Biochemist: The target is a bacterial metal-binding protein.

Target sequence: MMGLLVKRREFMFAAAAFLAFPVDIAHSQVEPPIHVVKGRGCECCEAWVDYLREQGFTVTDEVSMGTLLIRHKMDQGVPVKAFSCHTGTVDGYVLEGHVPAADIRRLLVERPDAFGLSVPDMPYGSPGMGSEDSRDAYDVLLIKRDGSLGVFTSYPSA

Starting binder sequence: QLENLYLGMSDEEKFEVMKEIVRRAYGGTFGMEDEEEVNKVTRLLMENMSLEEQAELFVKEYILQ

Computed backbone of the complex, before any changes:
């Protein structure tokens, strides 16, 4: 019955070890970094990057020009109808457009079998787009592996 | 030089040129067969580029192919 002990050994975070390591990680654990690809001079894209940093994320960004930006979106599995002005990535998920921090955090907890999230276009009142107090209604969409879109979160007009 | 041809175009002419570039690059390979989708991609492309960058793209992708 050596196999049971071997399987338990493979879970090195057994009760005591897990508590020791995760306590250390949980106190200093920052969420996975976000990388953002955006066009040059995109002020709303920069506002979204600033918003994410204010929400406690580590964010790196880069400028990608012309058709390379569009190709990047397609390579990440973003269907055209889900396109926005910038494309982020976090821990293997795509974040297309002005995705709220709460939805990014929910994505990272739930870890659905999907490409990621999209807020298509630039809805007024989404993070980095004007005032949330005057928000237009919009949805955060889940980009499924087959390229179809489902509703992840709905934000009603303010 | 050739960039000045683009810069002198009307907004409508610039859009049609950029739309043709989008069609050449993505129209058949990436499933952009819908005029609405082509227009959306074209708009996003132009909104994320300065006029000077658009003119460079025009020379590289529309003129020189």
């Amino acid at each position: 019955m050596m196999g049971l002990l071997v399987k338990r050994r493979e879970f090195m975070f057994a009760a005591a070890a897990f508590l020791a390591f995760p306590v250390d990680i949980a106190h200093s654990q920052v969420e996975p970094p976000i990388h953002v690809v955006k066009g040059r001079g995109c002020e709303c894209c920069e506002a979204w990057v600033d918003y994410l940093r204010e929400q406690g994320f580590t964010v790196t960004d880069e400028v990608s020009m012309g058709t390379l930006l569009i190709r990047h979106k397609m390579d990440q599995g973003v269907p055209v109808k889900a396109f926005s002005c910038h494309t982020g990535t976090v821990d293997g998920y795509v974040l297309e457009g002005h995705v709220p921090a709460a939805d990014i955090r929910r994505l990272l907890v739930e870890r659905p079998d999907a490409f990621g999230l999209s807020v298509p276009d630039m809805p007024y009142g989404s993070p980095g787009m004007g005032s949330e107090d005057s928000r237009d209604a919009y949805d955060v969409l889940l980009i499924k592996r087959d390229g179809s879109l489902g509703v992840f979160t709905s934000y009603p007009s303010a | 030089q050739l960039e000045n041809l683009y810069l002198g175009m009307s907004d409508e002419e610039k859009f049609e040129v950029m739309k043709e570039i989008v069609r050449r690059a993505y129209g058949g390979t990436f499933g952009m067969e819908d005029e609405e989708e082509v227009n959306k991609v074209t708009r996003l492309l132009m909104e994320n580029m300065s006029l000077e960058e658009q003119a460079e793209l025009f020379v590289k992708e529309y003129i020189l192919q």

Structural biologist: All the structures and binding effects we discuss are computed, not measured.

Biochemist: What happens with the binder swaps Y26->F and N48->S together?

Structural biologist: The starting design has no reliable pose, so the old contacts are unknown. This variant is predicted to bind much more tightly, and both swaps stay. F26, in helix 2, rests against target T67, I70, R71 and M74, while S48, in helix 3, hydrogen-bonds to the backbone of target G66. Shedding tyrosine's hydroxyl may suit a largely nonpolar patch, and serine may fit close to the backbone, but neither swap can take sole credit.

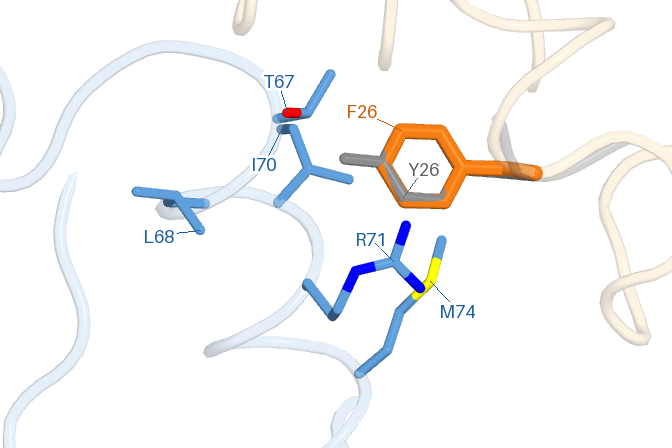
Y26->F near target T67, I70, R71 and M74, with the old side chain gray, the new one orange and target residues blue. These views use one predicted model apiece and draw its polar contacts as dashes; the text follows the consensus of the predictions, so the two can differ.

Biochemist: What about S48->E with M49->R?

Structural biologist: Both old residues touch target G66, S48 through its hydrogen bond. The predicted effect is negative. E48 lies against target C85, R49 bonds to the G66 backbone, and contacts along binder helix 3 rearrange. Glutamate may be too long here, though the two swaps can't be separated.

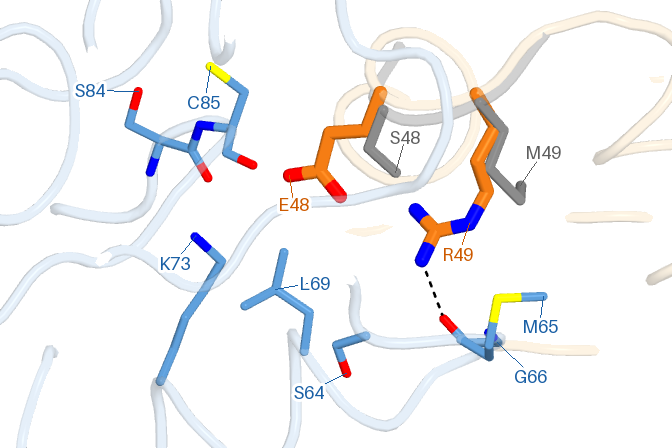
S48->E and M49->R near target G66 and C85, with the old binder overlaid on the new pose.

Biochemist: And M32->L?

Structural biologist: M32, in a binder loop, leans on target M74 and V80. Predicted binding is essentially unchanged, so methionine stays. Leucine only grazes those residues, but binder F30 gains contact with target R71, which may compensate.

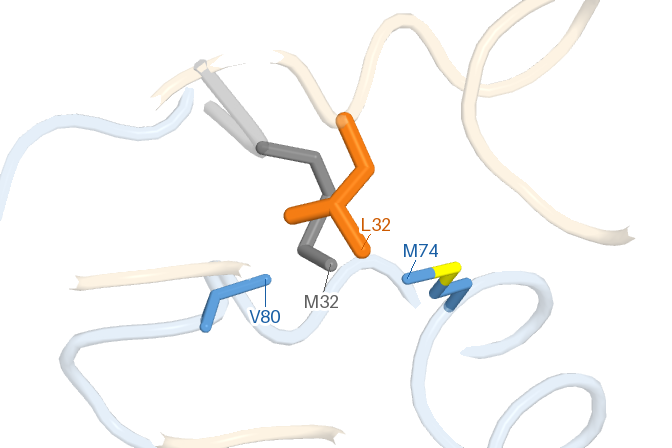
M32->L beside target M74 and V80.

Biochemist: How does E37->N fare?

Structural biologist: E37, in helix 3, sits against target V80. The variant is expected to be a stronger binder and becomes the best design so far. N37 still touches V80, while binder K40 and V41 lose their contacts with it. The contacts don't explain the gain.

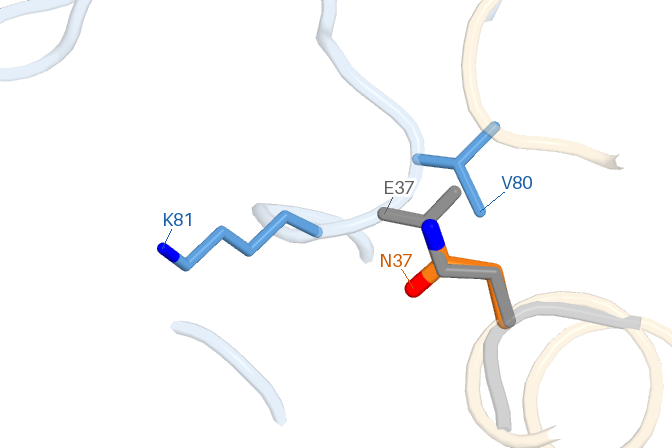
E37->N beside target V80 and K81.

Biochemist: What does F26->D do?

Structural biologist: F26 covers T67, I70, R71 and M74 on a target helix. With aspartate, the design is predicted to bind far more weakly, and no dependable pose remains. A short, charged side chain probably makes a poor cover for that nonpolar surface.

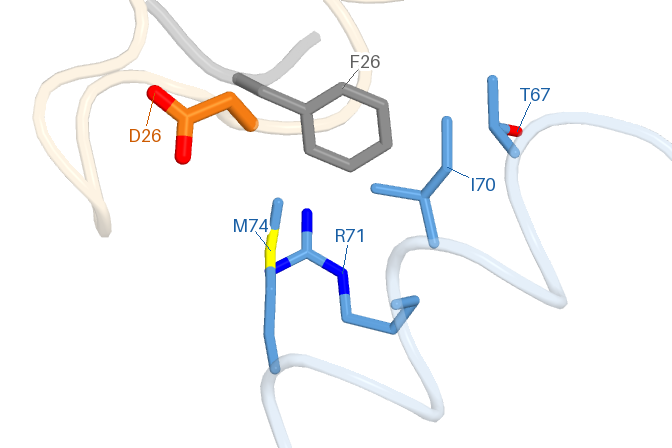
F26->D with target T67, I70, R71 and M74.

Biochemist: And F26->N?

Structural biologist: This replaces the same ring on the same patch. The predicted effect is strongly negative, again without a reliable pose. Asparagine is neutral, so charge alone can't explain both results; losing the large hydrophobic ring is the likelier common cause.

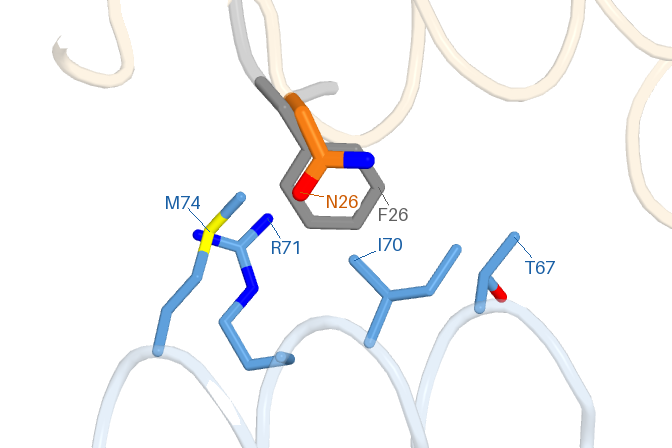
F26->N with target T67, I70, R71 and M74.

Biochemist: What comes of N37->F?

Structural biologist: N37 touches target V80. The variant is expected to be a much weaker binder. The ring reaches target V80 and K81, but binder E53 stops packing against target R40. Extra bulk may shift the binder at the expense of contacts elsewhere.

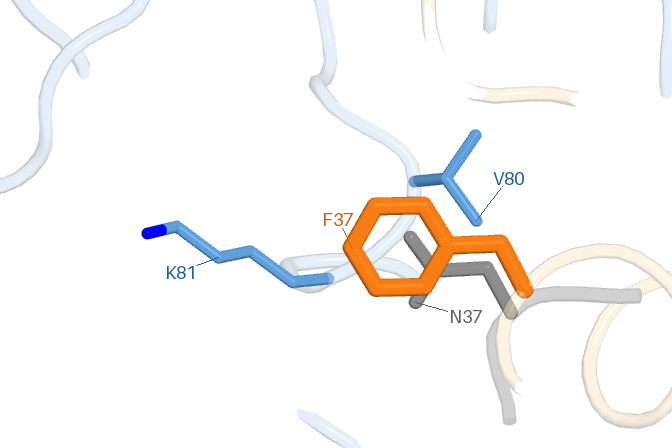
N37->F beside target V80 and K81.

Biochemist: How about E12->K together with S48->D?

Structural biologist: E12, in helix 2, has no lasting target contact. In the best design so far, S48 bonds to the backbone of target G66 and shares a backbone-to-backbone hydrogen bond with target R40. This variant is predicted to bind much more weakly. K12 makes no lasting contact either, and D48 loses both bonds, only brushing target G39, G66 and L69. That points to position 48, though this pair alone can't establish it.

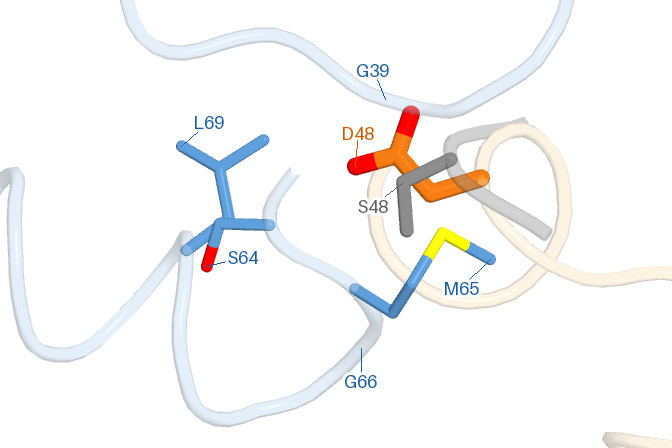
S48->D near target G39, G66 and L69.

Biochemist: What about K40->W with E53->N?

Structural biologist: Binder K40, in helix 3, bonds to the backbones of target K81 and F83, rests on F83 and forms a salt bridge with D121. Binder E53, in helix 4, lies against target M65 and R40, forming a salt bridge with the latter. The predicted effect is large and negative. W40 and N53 make backbone hydrogen bonds, to target V80 and R40 respectively, but both original salt bridges go, as do the bonds from binder S48. A new bridge from binder R43 to target D121 apparently can't compensate. Each swap's share is unclear.

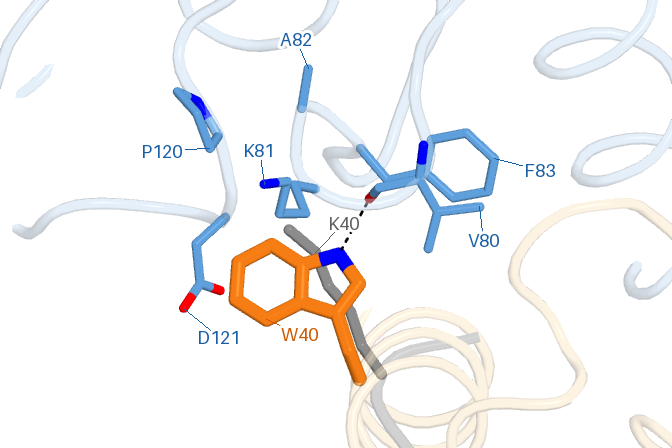
Binder K40->W near target V80, K81, F83 and D121.

Biochemist: And S48->D by itself?

Structural biologist: S48 starts with those bonds to target R40 and G66. Aspartate alone is expected to make a far weaker binder. The bonds disappear, and D48 merely skims target R40, M65, L69 and C85. This swap therefore suffices for a large predicted loss without E12->K. Unlike serine's hydroxyl, a carboxylate can't donate a hydrogen bond, which probably matters beside the target backbone.

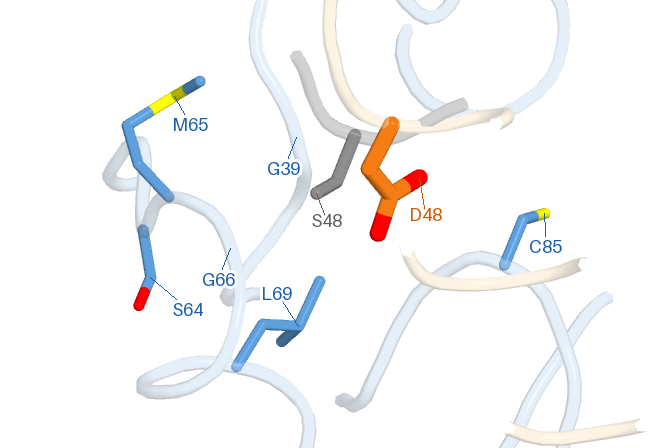
S48->D near target M65, G66, L69 and C85.

Biochemist: What happens with I21->N?

Structural biologist: I21, in helix 2, makes only glancing contact with target T67. The variant is predicted to bind much more weakly. N21 has no persistent target contact, but so small a change hardly explains the result. Isoleucine may instead support the binder's own fold.

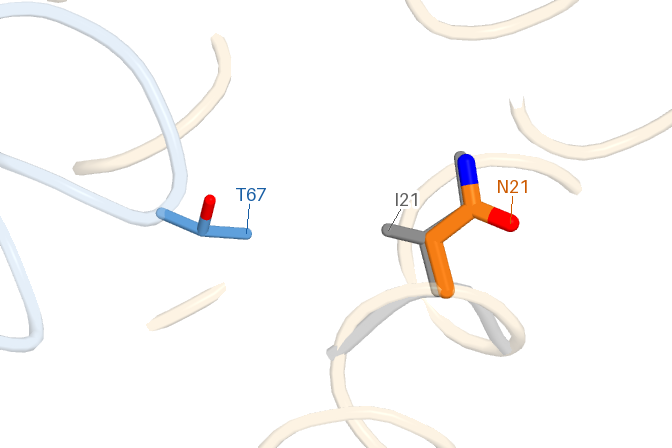
I21->N near target T67.

Biochemist: How does M32->F fare?

Structural biologist: M32 now rests on target V80. The predicted effect is strongly negative, even though phenylalanine touches both M74 and V80 of the target. The contacts don't account for that; perhaps the loop accommodates a rigid ring less easily than methionine or leucine.

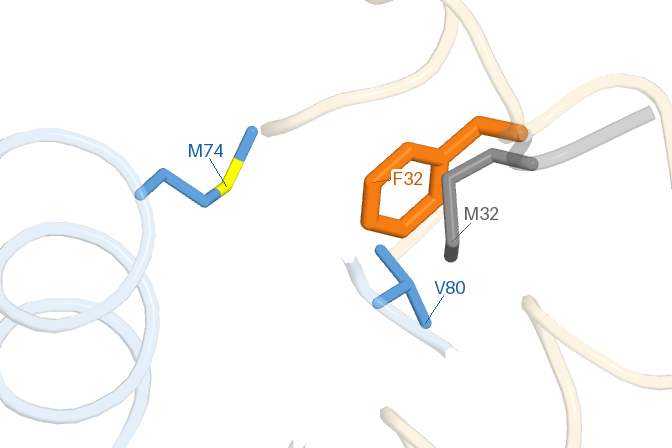
M32->F beside target M74 and V80.

Biochemist: And E47->S?

Structural biologist: E47, in helix 3, just reaches target R40 and M122. Predicted binding stays about level, and the swap isn't kept. S47 grazes target R40, while binder L44 picks up target I70 and K73. The glutamate seems to contribute little.

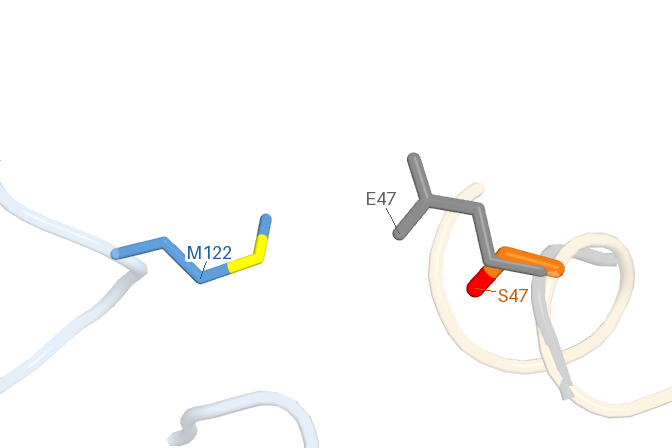
E47->S near target M122.

Biochemist: What does E53->W do?

Structural biologist: E53 packs against target R40 and M65 and pairs with the arginine's charge. This variant is expected to be a weaker binder. Tryptophan keeps the packing but loses the salt bridge, and binder S48 loses its backbone bond to target R40. A larger surface apparently can't replace the complementary charge.

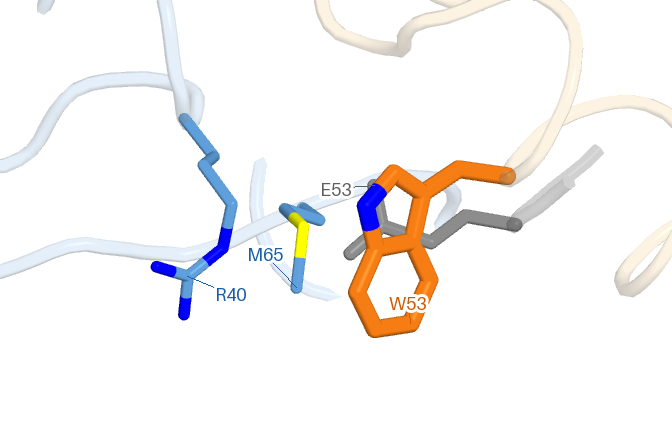
E53->W beside target R40 and M65.

Biochemist: What about F30->P?

Structural biologist: F30, in the loop after helix 2, lightly brushes target V80. The variant is predicted to bind more tightly and becomes the best design so far. Proline touches V80 just as lightly, so the contacts offer no explanation. Its restricted backbone may steady the loop.

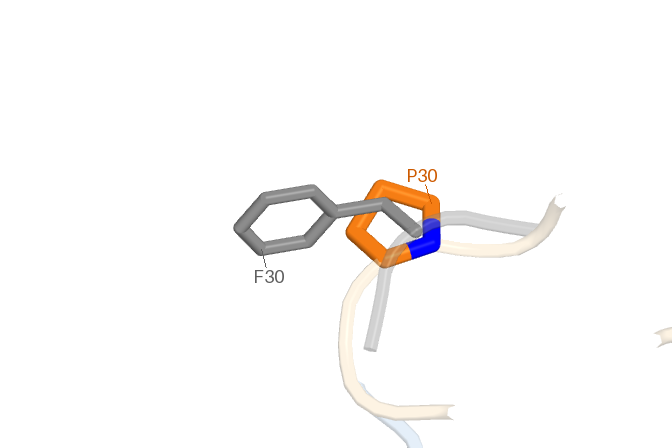
F30->P, with no target residue near enough to be drawn.

Biochemist: And L45->Q?

Structural biologist: L45, in helix 3, lies against target G66 and T67. With glutamine, the design is predicted to bind far more weakly. Q45 keeps the G66 contact and adds hydrogen bonds to T67, including its backbone. Those bonds may not repay the cost of taking an amide out of water and giving up leucine's hydrophobic packing.

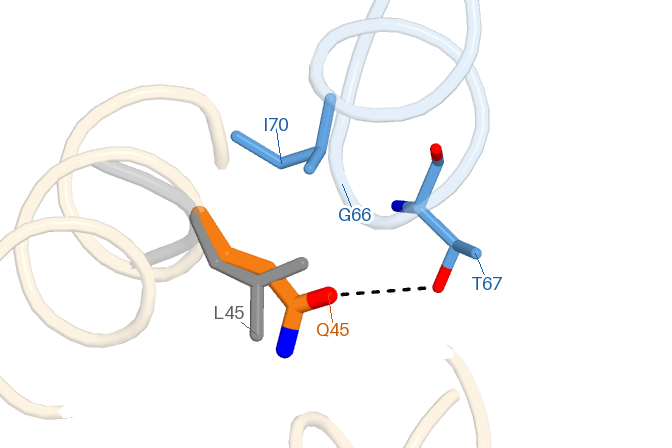
L45->Q near target G66, T67 and I70.

Biochemist: How does N37->F fare with P30 in the binder?

Structural biologist: N37 still rests on target V80. The predicted effect is negative, though less severe than before. F37 again reaches target V80 and K81, this time with no contact lost elsewhere, so the earlier change at binder E53 can't be the whole explanation. The position may simply suit a smaller, polar residue.

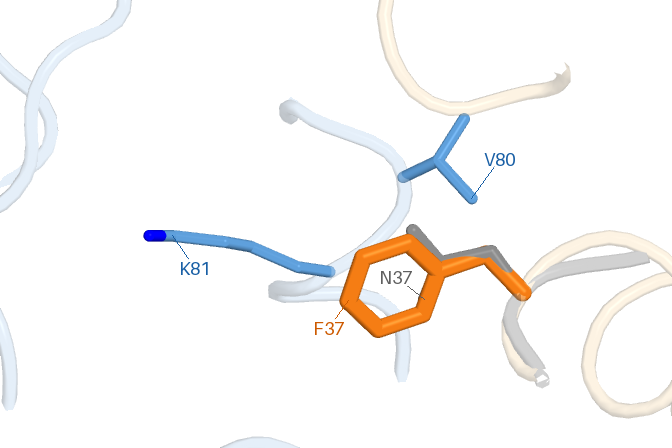
N37->F next to target V80 and K81.

Biochemist: Which design comes out best overall?

Structural biologist: The one carrying Y26->F, F30->P, E37->N and N48->S. It has a confidently modelled interface and is predicted to bind much more tightly than the start.

Final sequence: QLENLYLGMSDEEKFEVMKEIVRRAFGGTPGMEDEENVNKVTRLLMESMSLEEQAELFVKEYILQ

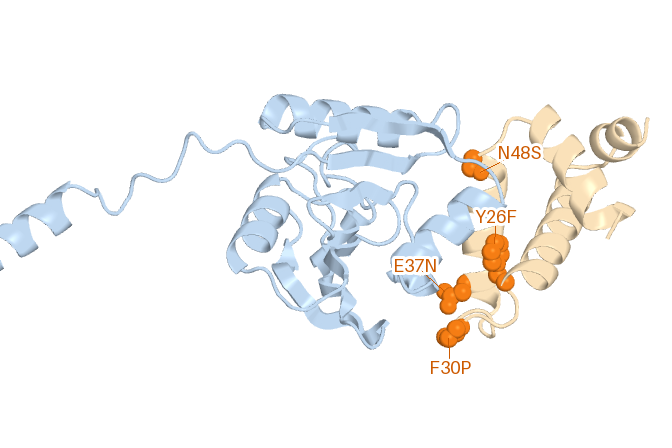
The final complex, with the target pale blue, the binder pale orange and side chains that differ from the start as orange spheres.

Biochemist: So what does this target want from a binder?

Structural biologist: The predictions favor hydrophobic packing flanked by well-placed polar contacts. Binder F26 covers target T67, I70, R71 and M74, and binder L45 covers target G66 and T67. Binder V41 and L44 extend that surface to target F83, although no swap tests them. Among the polar positions, the predictions favor a small serine at binder 48 for bonding to the target backbone and an acid at 53 facing target R40. Lysine at binder 40 complements target D121, though its only replacement comes in a pair.

At the binder's edges, they favor proline at 30, asparagine at 37 and methionine or leucine at 32, with isoleucine kept at 21; position 47 tolerates serine. They argue against small polar residues at 26, amides at 21 or 45, acids at 48, phenylalanine at 32 or 37, and trading salt bridges for bulk. Extra contacts alone don't make a stronger predicted binder.